Interviewer: This site on a glyoxalase from Rhodothermales mixes arginines and glutamates with small nonpolar patches, so a binder has to cover greasy surface while accommodating both signs of charge. Our starting point is a minibinder of 65 residues.

The target sequence is: MTERDRILLSLRPDVYASPAAATTELEAFLHRTLRPVLKLQNETLLALVAADVRKRVPGFDGFAPDDQRERLAETLRRDSRLKRVLLGVVYGALTQGELAFALAHEPEVRRRVVALLAERVTSQTGTVAGAV

The starting binder is: SEEEEDEIFLELALRFMASSDLAEKLALVAELEERFPDIPMESLYEEALASIGMSYEEYKRRYMQ

Co-folded model of the target and the binder:
Amino acid sequence: MTERDRILLSLRPDVYASPAAATTELEAFLHRTLRPVLKLQNETLLALVAADVRKRVPGFDGFAPDDQRERLAETLRRDSRLKRVLLGVVYGALTQGELAFALAHEPEVRRRVVALLAERVTSQTGTVAGAV
Amino acid sequence: SEEEEDEIFLELALRFMASSDLAEKLALVAELEERFPDIPMESLYEEALASIGMSYEEYKRRYMQ
Repeated sequence: MTERDRILLSLRPDVYASPAAATTELEAFLHRTLRPVLKLQNETLLALVAADVRKRVPGFDGFAPDDQRERLAETLRRDSRLKRVLLGVVYGALTQGELAFALAHEPEVRRRVVALLAERVTSQTGTVAGAV
Repeated sequence: SEEEEDEIFLELALRFMASSDLAEKLALVAELEERFPDIPMESLYEEALASIGMSYEEYKRRYMQ
């Protein structure tokens, strides 16, 4: 394990209780790797979304929370460039072994990461709005 | 195409997250599972079933056999 990998692992927050034993390696990867990484990168991910929204959605910070949520969901549906940037932030925080796993299961991991990103972004609309 | 499949996955996942109706959430996860059989859905089933205190293993045993 490289020094960089050891440092990356040391930065990760504890994630609240794992669910029951995962039935597949991919489910284990989601719980043991992806959720801690998303939490670690949370502020960066939300800041990148807010920067995109500031450019594309005038008045976003004044929308009602449900309207903010729907606009963020729509942004993630339509903005392939933003999705690729956010994926890069997540993949860049993986150890070499974790990245190798993600690349070996690429369509599956990519889809689950984007869904987890959408969950995180749409559940924190107030934080995104405050950064706009 | 792979891009189209990514968009379908995200759309269904967003509808799942937006729903507060258990039957709708379970139908959406079932559709995800049908369209993407290589992606395990255990965590989505666990999230949906949490509202009634049922595990995915129990749901599978009762309704998916």

Designer: Every structure and effect we discuss comes from computational prediction, with nothing measured. The binder's first helix lies against target residues including R77, R110 and R111, while a loop and the start of its third helix reach E108, R112, T23 and E27.

Interviewer: Binder F9, in the first helix, rests against target R111 and R112. Does F9->D make the binder less effective?

Designer: Yes, far less effective in the prediction, so the starting design remains our reference, the best so far. No reliable bound arrangement emerges. An acid beside arginines looks attractive, but they probably need a broad ring to lie against here.

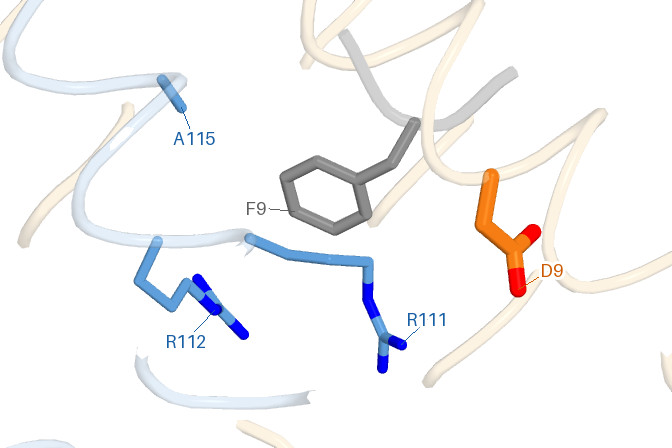
F9->D is overlaid on the reference pose near target R111, R112 and A115, with the old side chain gray, the new one orange and target residues blue. Throughout, dashed lines are the polar contacts of just the one model drawn; only those that persist from model to model count as bonds in the text.

Interviewer: Binder E5, in the first helix, forms a salt bridge with target R111, and loop residue I39 touches target E108, R111 and R112. With E5->Q/I39->D, would binding get stronger?

Designer: Yes, predicted binding gets much stronger, and this becomes the reference. Q5 only grazes R111, while D39 takes up a salt bridge to it despite sitting near E108. Binder M41 also gains a backbone hydrogen bond to target E27. Moving the acid may anchor the loop better, though neither mutation is tested alone.

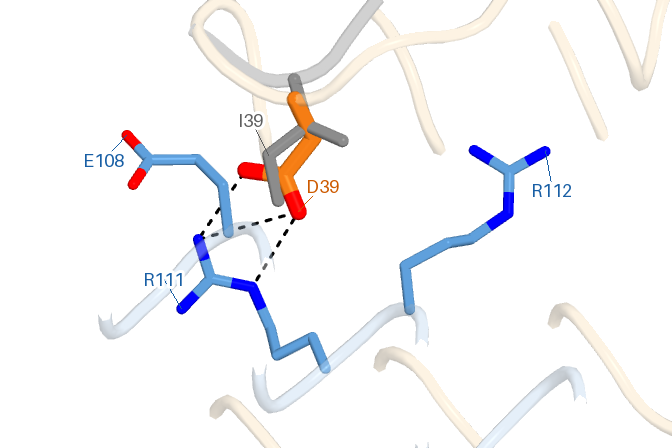
I39->D is shown with target E108, R111 and R112.

Interviewer: In the binder's first helix, E7 brushes target R77 and M17 lies against target E119. What is the effect of E7->V/M17->R?

Designer: Negative, and strongly so, by prediction. The binder has no dependable placement, and the pair is dropped. Arginine may suit the partly nonpolar surroundings of position 17 poorly, or valine may weaken the helix. The two cannot be separated.

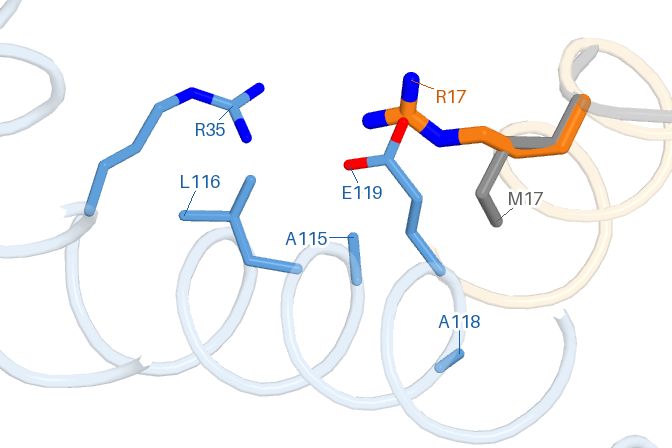
M17->R is overlaid on the reference pose near target A115, L116, A118 and E119.

Interviewer: Binder E7 has that glancing contact with target R77, and loop residue F36 leans on target R111. Does E7->K/F36->V render the binder less effective?

Designer: Yes, it is modelled as less effective, and the reference stands. K7 still only brushes R77, V36 hardly reaches R111, and binder E2 and D38 lose packing against target R110 and E108 respectively. Losing the ring plausibly matters, though a positive charge near R77 could contribute.

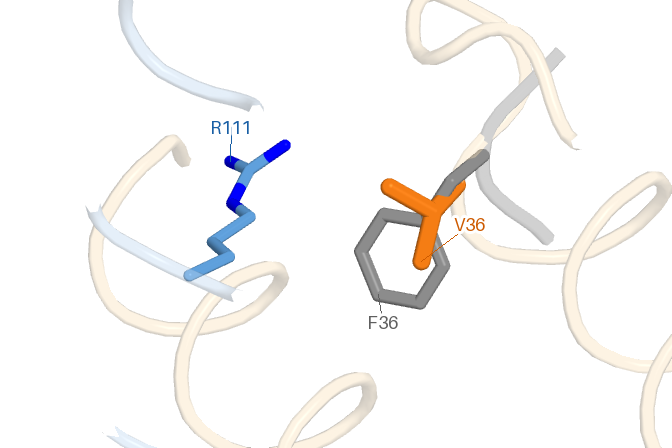
F36->V is shown beside target R111, with the old binder overlaid on the new pose.

Interviewer: Back to binder M17 and its contact with target E119. Would M17->F alone strengthen binding?

Designer: No, computed binding stays about the same, so the reference keeps methionine. F17 touches target A115 as well as E119, and binder L14 reaches target A118, while binder D38 loses its packing against target E108. The ring appears to fit without a net benefit in this design.

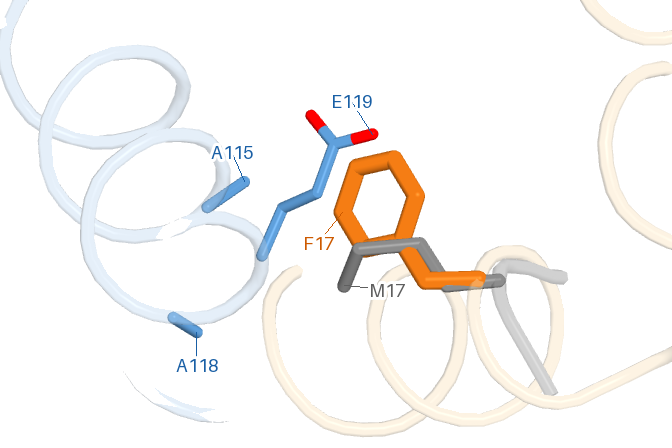
M17->F is shown with target A115, A118 and E119.

Interviewer: Binder loop residue D39 pairs with target R111 and sits against the like-charged target E108. What does D39->R do to binding?

Designer: The predicted effect is strongly negative, with no trustworthy complex, so D39 stays. Arginine could in principle pair with E108, but it removes the salt bridge and brings positive charge toward R111, which probably counts for more.

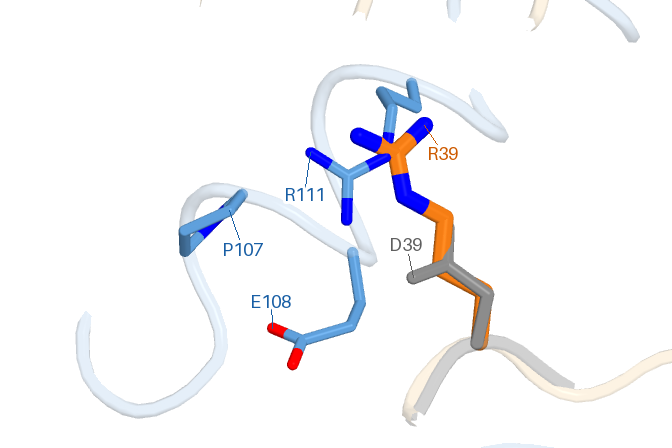
D39->R is overlaid on the reference pose near target P107, E108 and R111.

Interviewer: Binder L14, in the first helix, nestles against target A73 and R77. Does L14->I make the binder less effective?

Designer: No, it is predicted to be about equally effective, and leucine is retained. I14 touches the same two residues, suggesting that this patch accepts either branching pattern in a nonpolar side chain of that size.

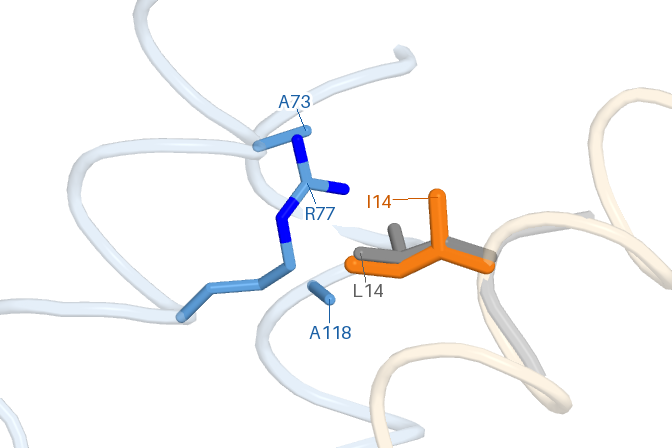
L14->I is shown with target A73, R77 and A118.

Interviewer: Binder S43, in the third helix, hydrogen bonds to target R112. If the binder carried S43->R, would binding get stronger?

Designer: No, it is expected to weaken sharply, and we keep serine. No convincing pose remains to inspect. My inference is that a long cation crowds this spot and repels the arginine that serine engages.

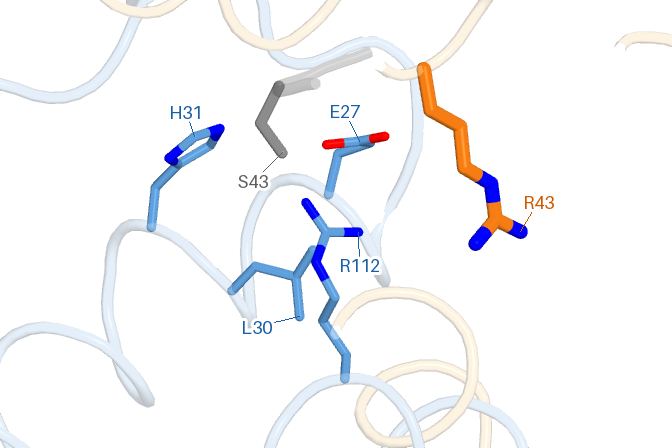
S43->R is overlaid on the reference pose near target E27, L30, H31 and R112.

Interviewer: In the binder loop, D38 touches target E108, acid against acid, and M41 makes a backbone hydrogen bond to target E27. What is the effect of D38->N/M41->H?

Designer: Neutral, as predicted, and neither is carried forward. N38 keeps the contact without the charge conflict, and H41 keeps the backbone bond. That repulsion may cost little, and a backbone bond can survive a side chain swap, although opposing effects could also cancel.

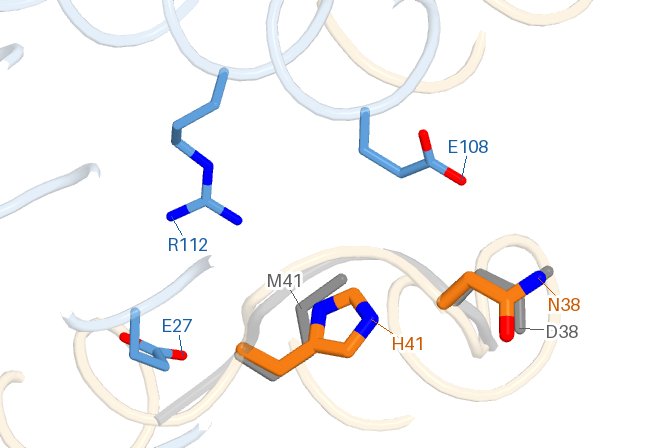
D38->N/M41->H is shown with target E27, E108 and R112.

Interviewer: Binder L44, in the third helix, lies along target R112. Does L44->E render the binder less effective?

Designer: Yes, predicted binding is weaker, so leucine stays. E44 forms a salt bridge with R112 but also approaches target E27. Binder S43 trades its hydrogen bond to R112 for bonds to target E27 and H31, and binder M41 loses its backbone bond. The new ion pair apparently fails to repay the repulsion and rearrangement.

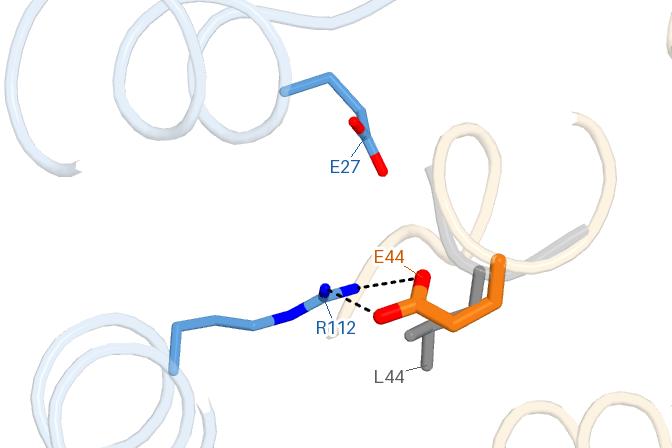
L44->E is shown with target E27 and R112.

Interviewer: Binder M17 contacts target E119. Binder E42, starting the third helix, hydrogen bonds to target T23, including its backbone, and makes a backbone bond to target E27, packing against both. Would M17->W/E42->S strengthen binding?

Designer: No, modelled binding weakens instead, and the reference holds. W17 spreads over target A115, L116 and E119, while S42 bonds to E27 but lets go of T23. Binder D39 also switches its salt bridge from target R111 to R112. Either the lost T23 bonds or the bulky tryptophan could be responsible.

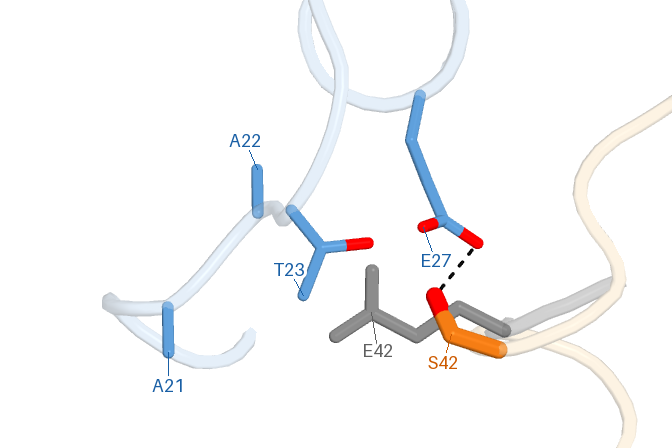
E42->S is shown with target A21, A22, T23 and E27.

Interviewer: Given those bonds from binder E42 to target T23 and E27, what is the effect of E42->D alone?

Designer: Negative in the prediction, so glutamate remains. D42 still touches both residues and hydrogen bonds to T23, but loses the bond to its backbone. The backbone bonds from binder positions 41 and 42 to E27 go too, and new bonds elsewhere do not compensate. With charge unchanged, glutamate's extra reach seems to matter.

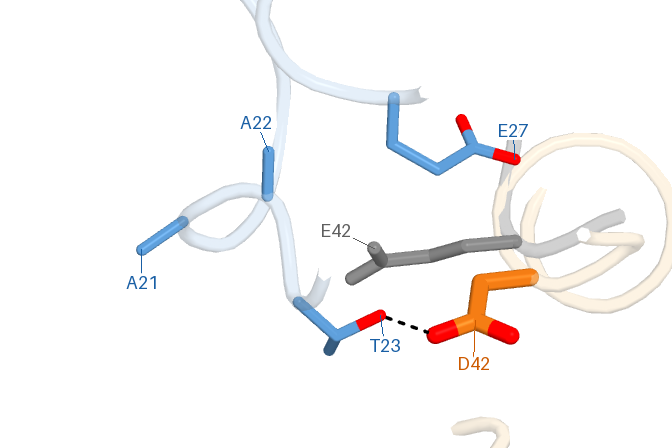
E42->D is shown with target A21, A22, T23 and E27.

Interviewer: In the current reference, binder F9 sits against target R111, R112 and A115. Does F9->S make the binder less effective?

Designer: Yes, it is computed to be far less effective, with no reliable docking, and is set aside. Serine is uncharged yet fares as aspartate does, which points to loss of the ring as the shared problem.

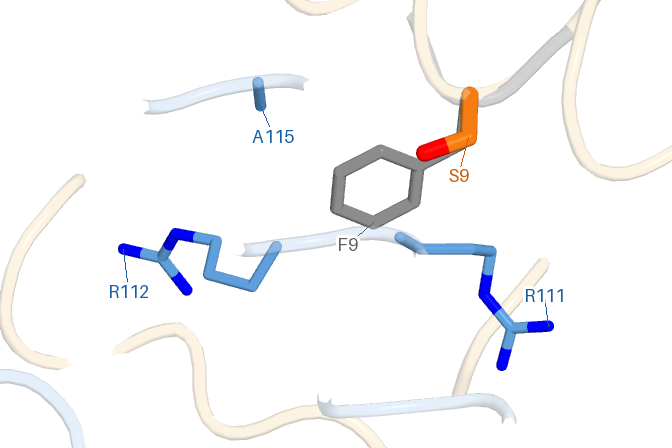
F9->S is overlaid on the reference pose near target R111, R112 and A115.

Interviewer: Starting from those same contacts of binder F9, would F9->Y give stronger binding?

Designer: Yes, predicted binding gets stronger, and this is the new reference. Y9 keeps an aromatic ring, but its only steady packing is against target R111. The contacts do not explain the gain.

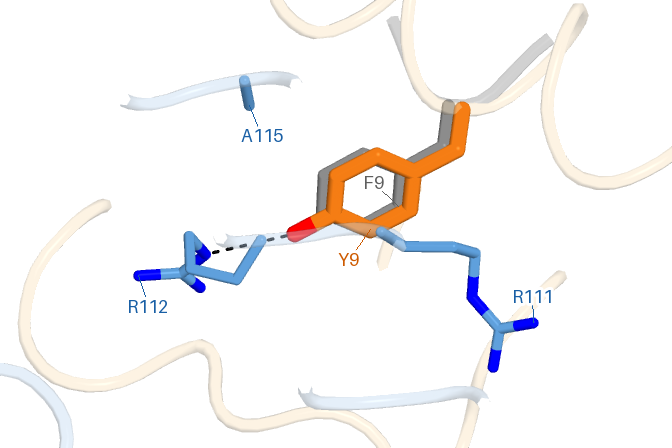
F9->Y is shown with target R111, R112 and A115.

Interviewer: Q65, at the binder's tail, has no lasting contact with the target. What is the effect of Q65->S?

Designer: Neutral, according to the prediction, and glutamine is kept. S65 makes no lasting contact either, so the interface presumably has little to respond to.

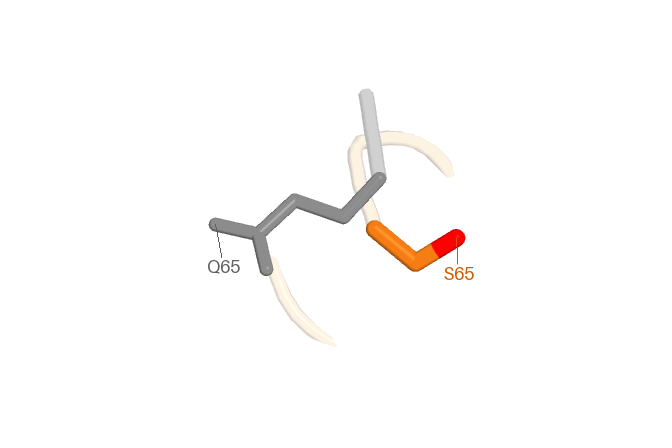
Q65->S is shown with no target residue near enough to draw.

Interviewer: In the reference containing Y9, binder M17 still rests on target E119. Does M17->F make this binder less effective?

Designer: No, it is predicted to be more effective, and it becomes the reference. F17 covers target A115 and E119, binder L14 reaches target A118, and Y9 gains contact with A115. The same mutation is neutral alongside F9, so its benefit appears to depend on Y9, perhaps through how the two rings settle around A115.

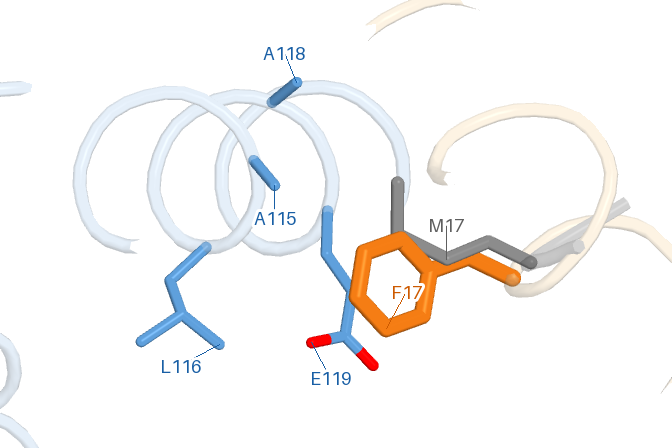
M17->F is shown with target A115, L116, A118 and E119.

Interviewer: Binder L10, in the first helix, fits against target R77 and V114, and binder S43 hydrogen bonds to target R112. Would L10->N/S43->V strengthen binding?

Designer: No, it is expected to weaken greatly, leaving no credible bound pose, and neither mutation is kept. Asparagine puts a polar group on a greasy contact, and valine removes a hydrogen bonding hydroxyl. Either or both could explain the loss.

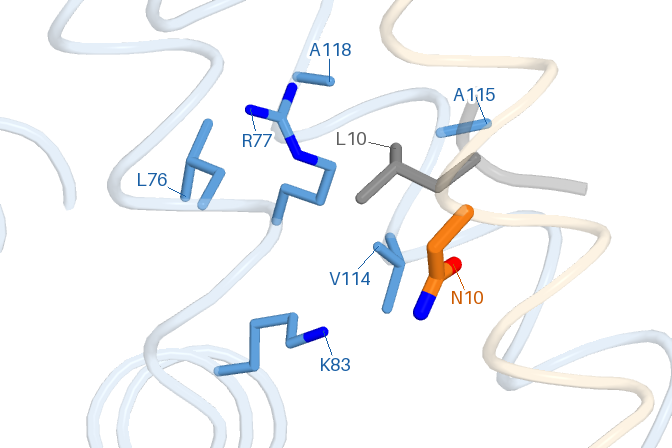
L10->N is overlaid on the reference pose near target L76, R77, V114 and A118.

Interviewer: Which design comes out best overall?

Designer: The one carrying E5->Q/F9->Y/M17->F/I39->D. It is predicted to bind far better than the start, with a confidently modelled interface in which Y9 also hydrogen bonds to target R112.

Its sequence is: SEEEQDEIYLELALRFFASSDLAEKLALVAELEERFPDDPMESLYEEALASIGMSYEEYKRRYMQ

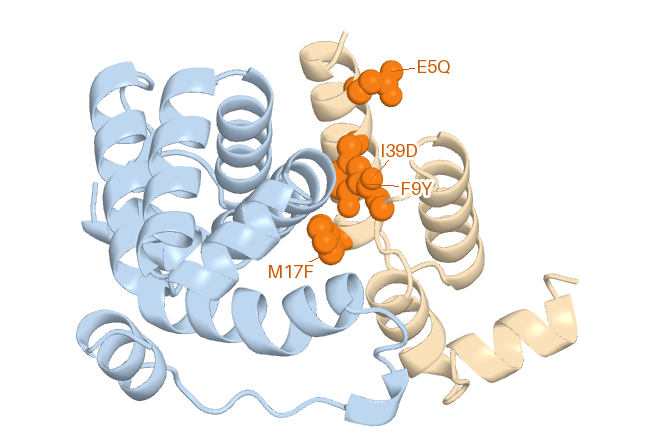
The whole final complex is shown with the target pale blue, the binder pale orange and side chains that differ from the start as orange spheres.

Interviewer: So what does this target want from a binder?

Designer: Along the binder's first helix, the predictions favor an aromatic ring at position 9 against target R111 and R112, preferably tyrosine combined with phenylalanine at 17. Nonpolar residues at binder 10 and 14 cover target V114, A73 and R77, with leucine or isoleucine serving at 14. Binder E2, D6 and E11 form salt bridges with target arginines, though their importance is untested.

Further along the binder, the predictions favor aspartate at 39 facing target R111, introduced together with glutamine at 5. They also favor a glutamate at 42 long enough to engage the backbone of target T23, and a small serine at 43 and leucine at 44 beside target R112. Keeping the ring at binder 36 looks prudent.

They argue against small polar residues at binder 9, arginine at 39 or 43, a shorter side chain at 42, and glutamate at 44. The target's arginines seem to serve as packing surfaces as well as charges, so an acid placed beside one can cost more than it gains.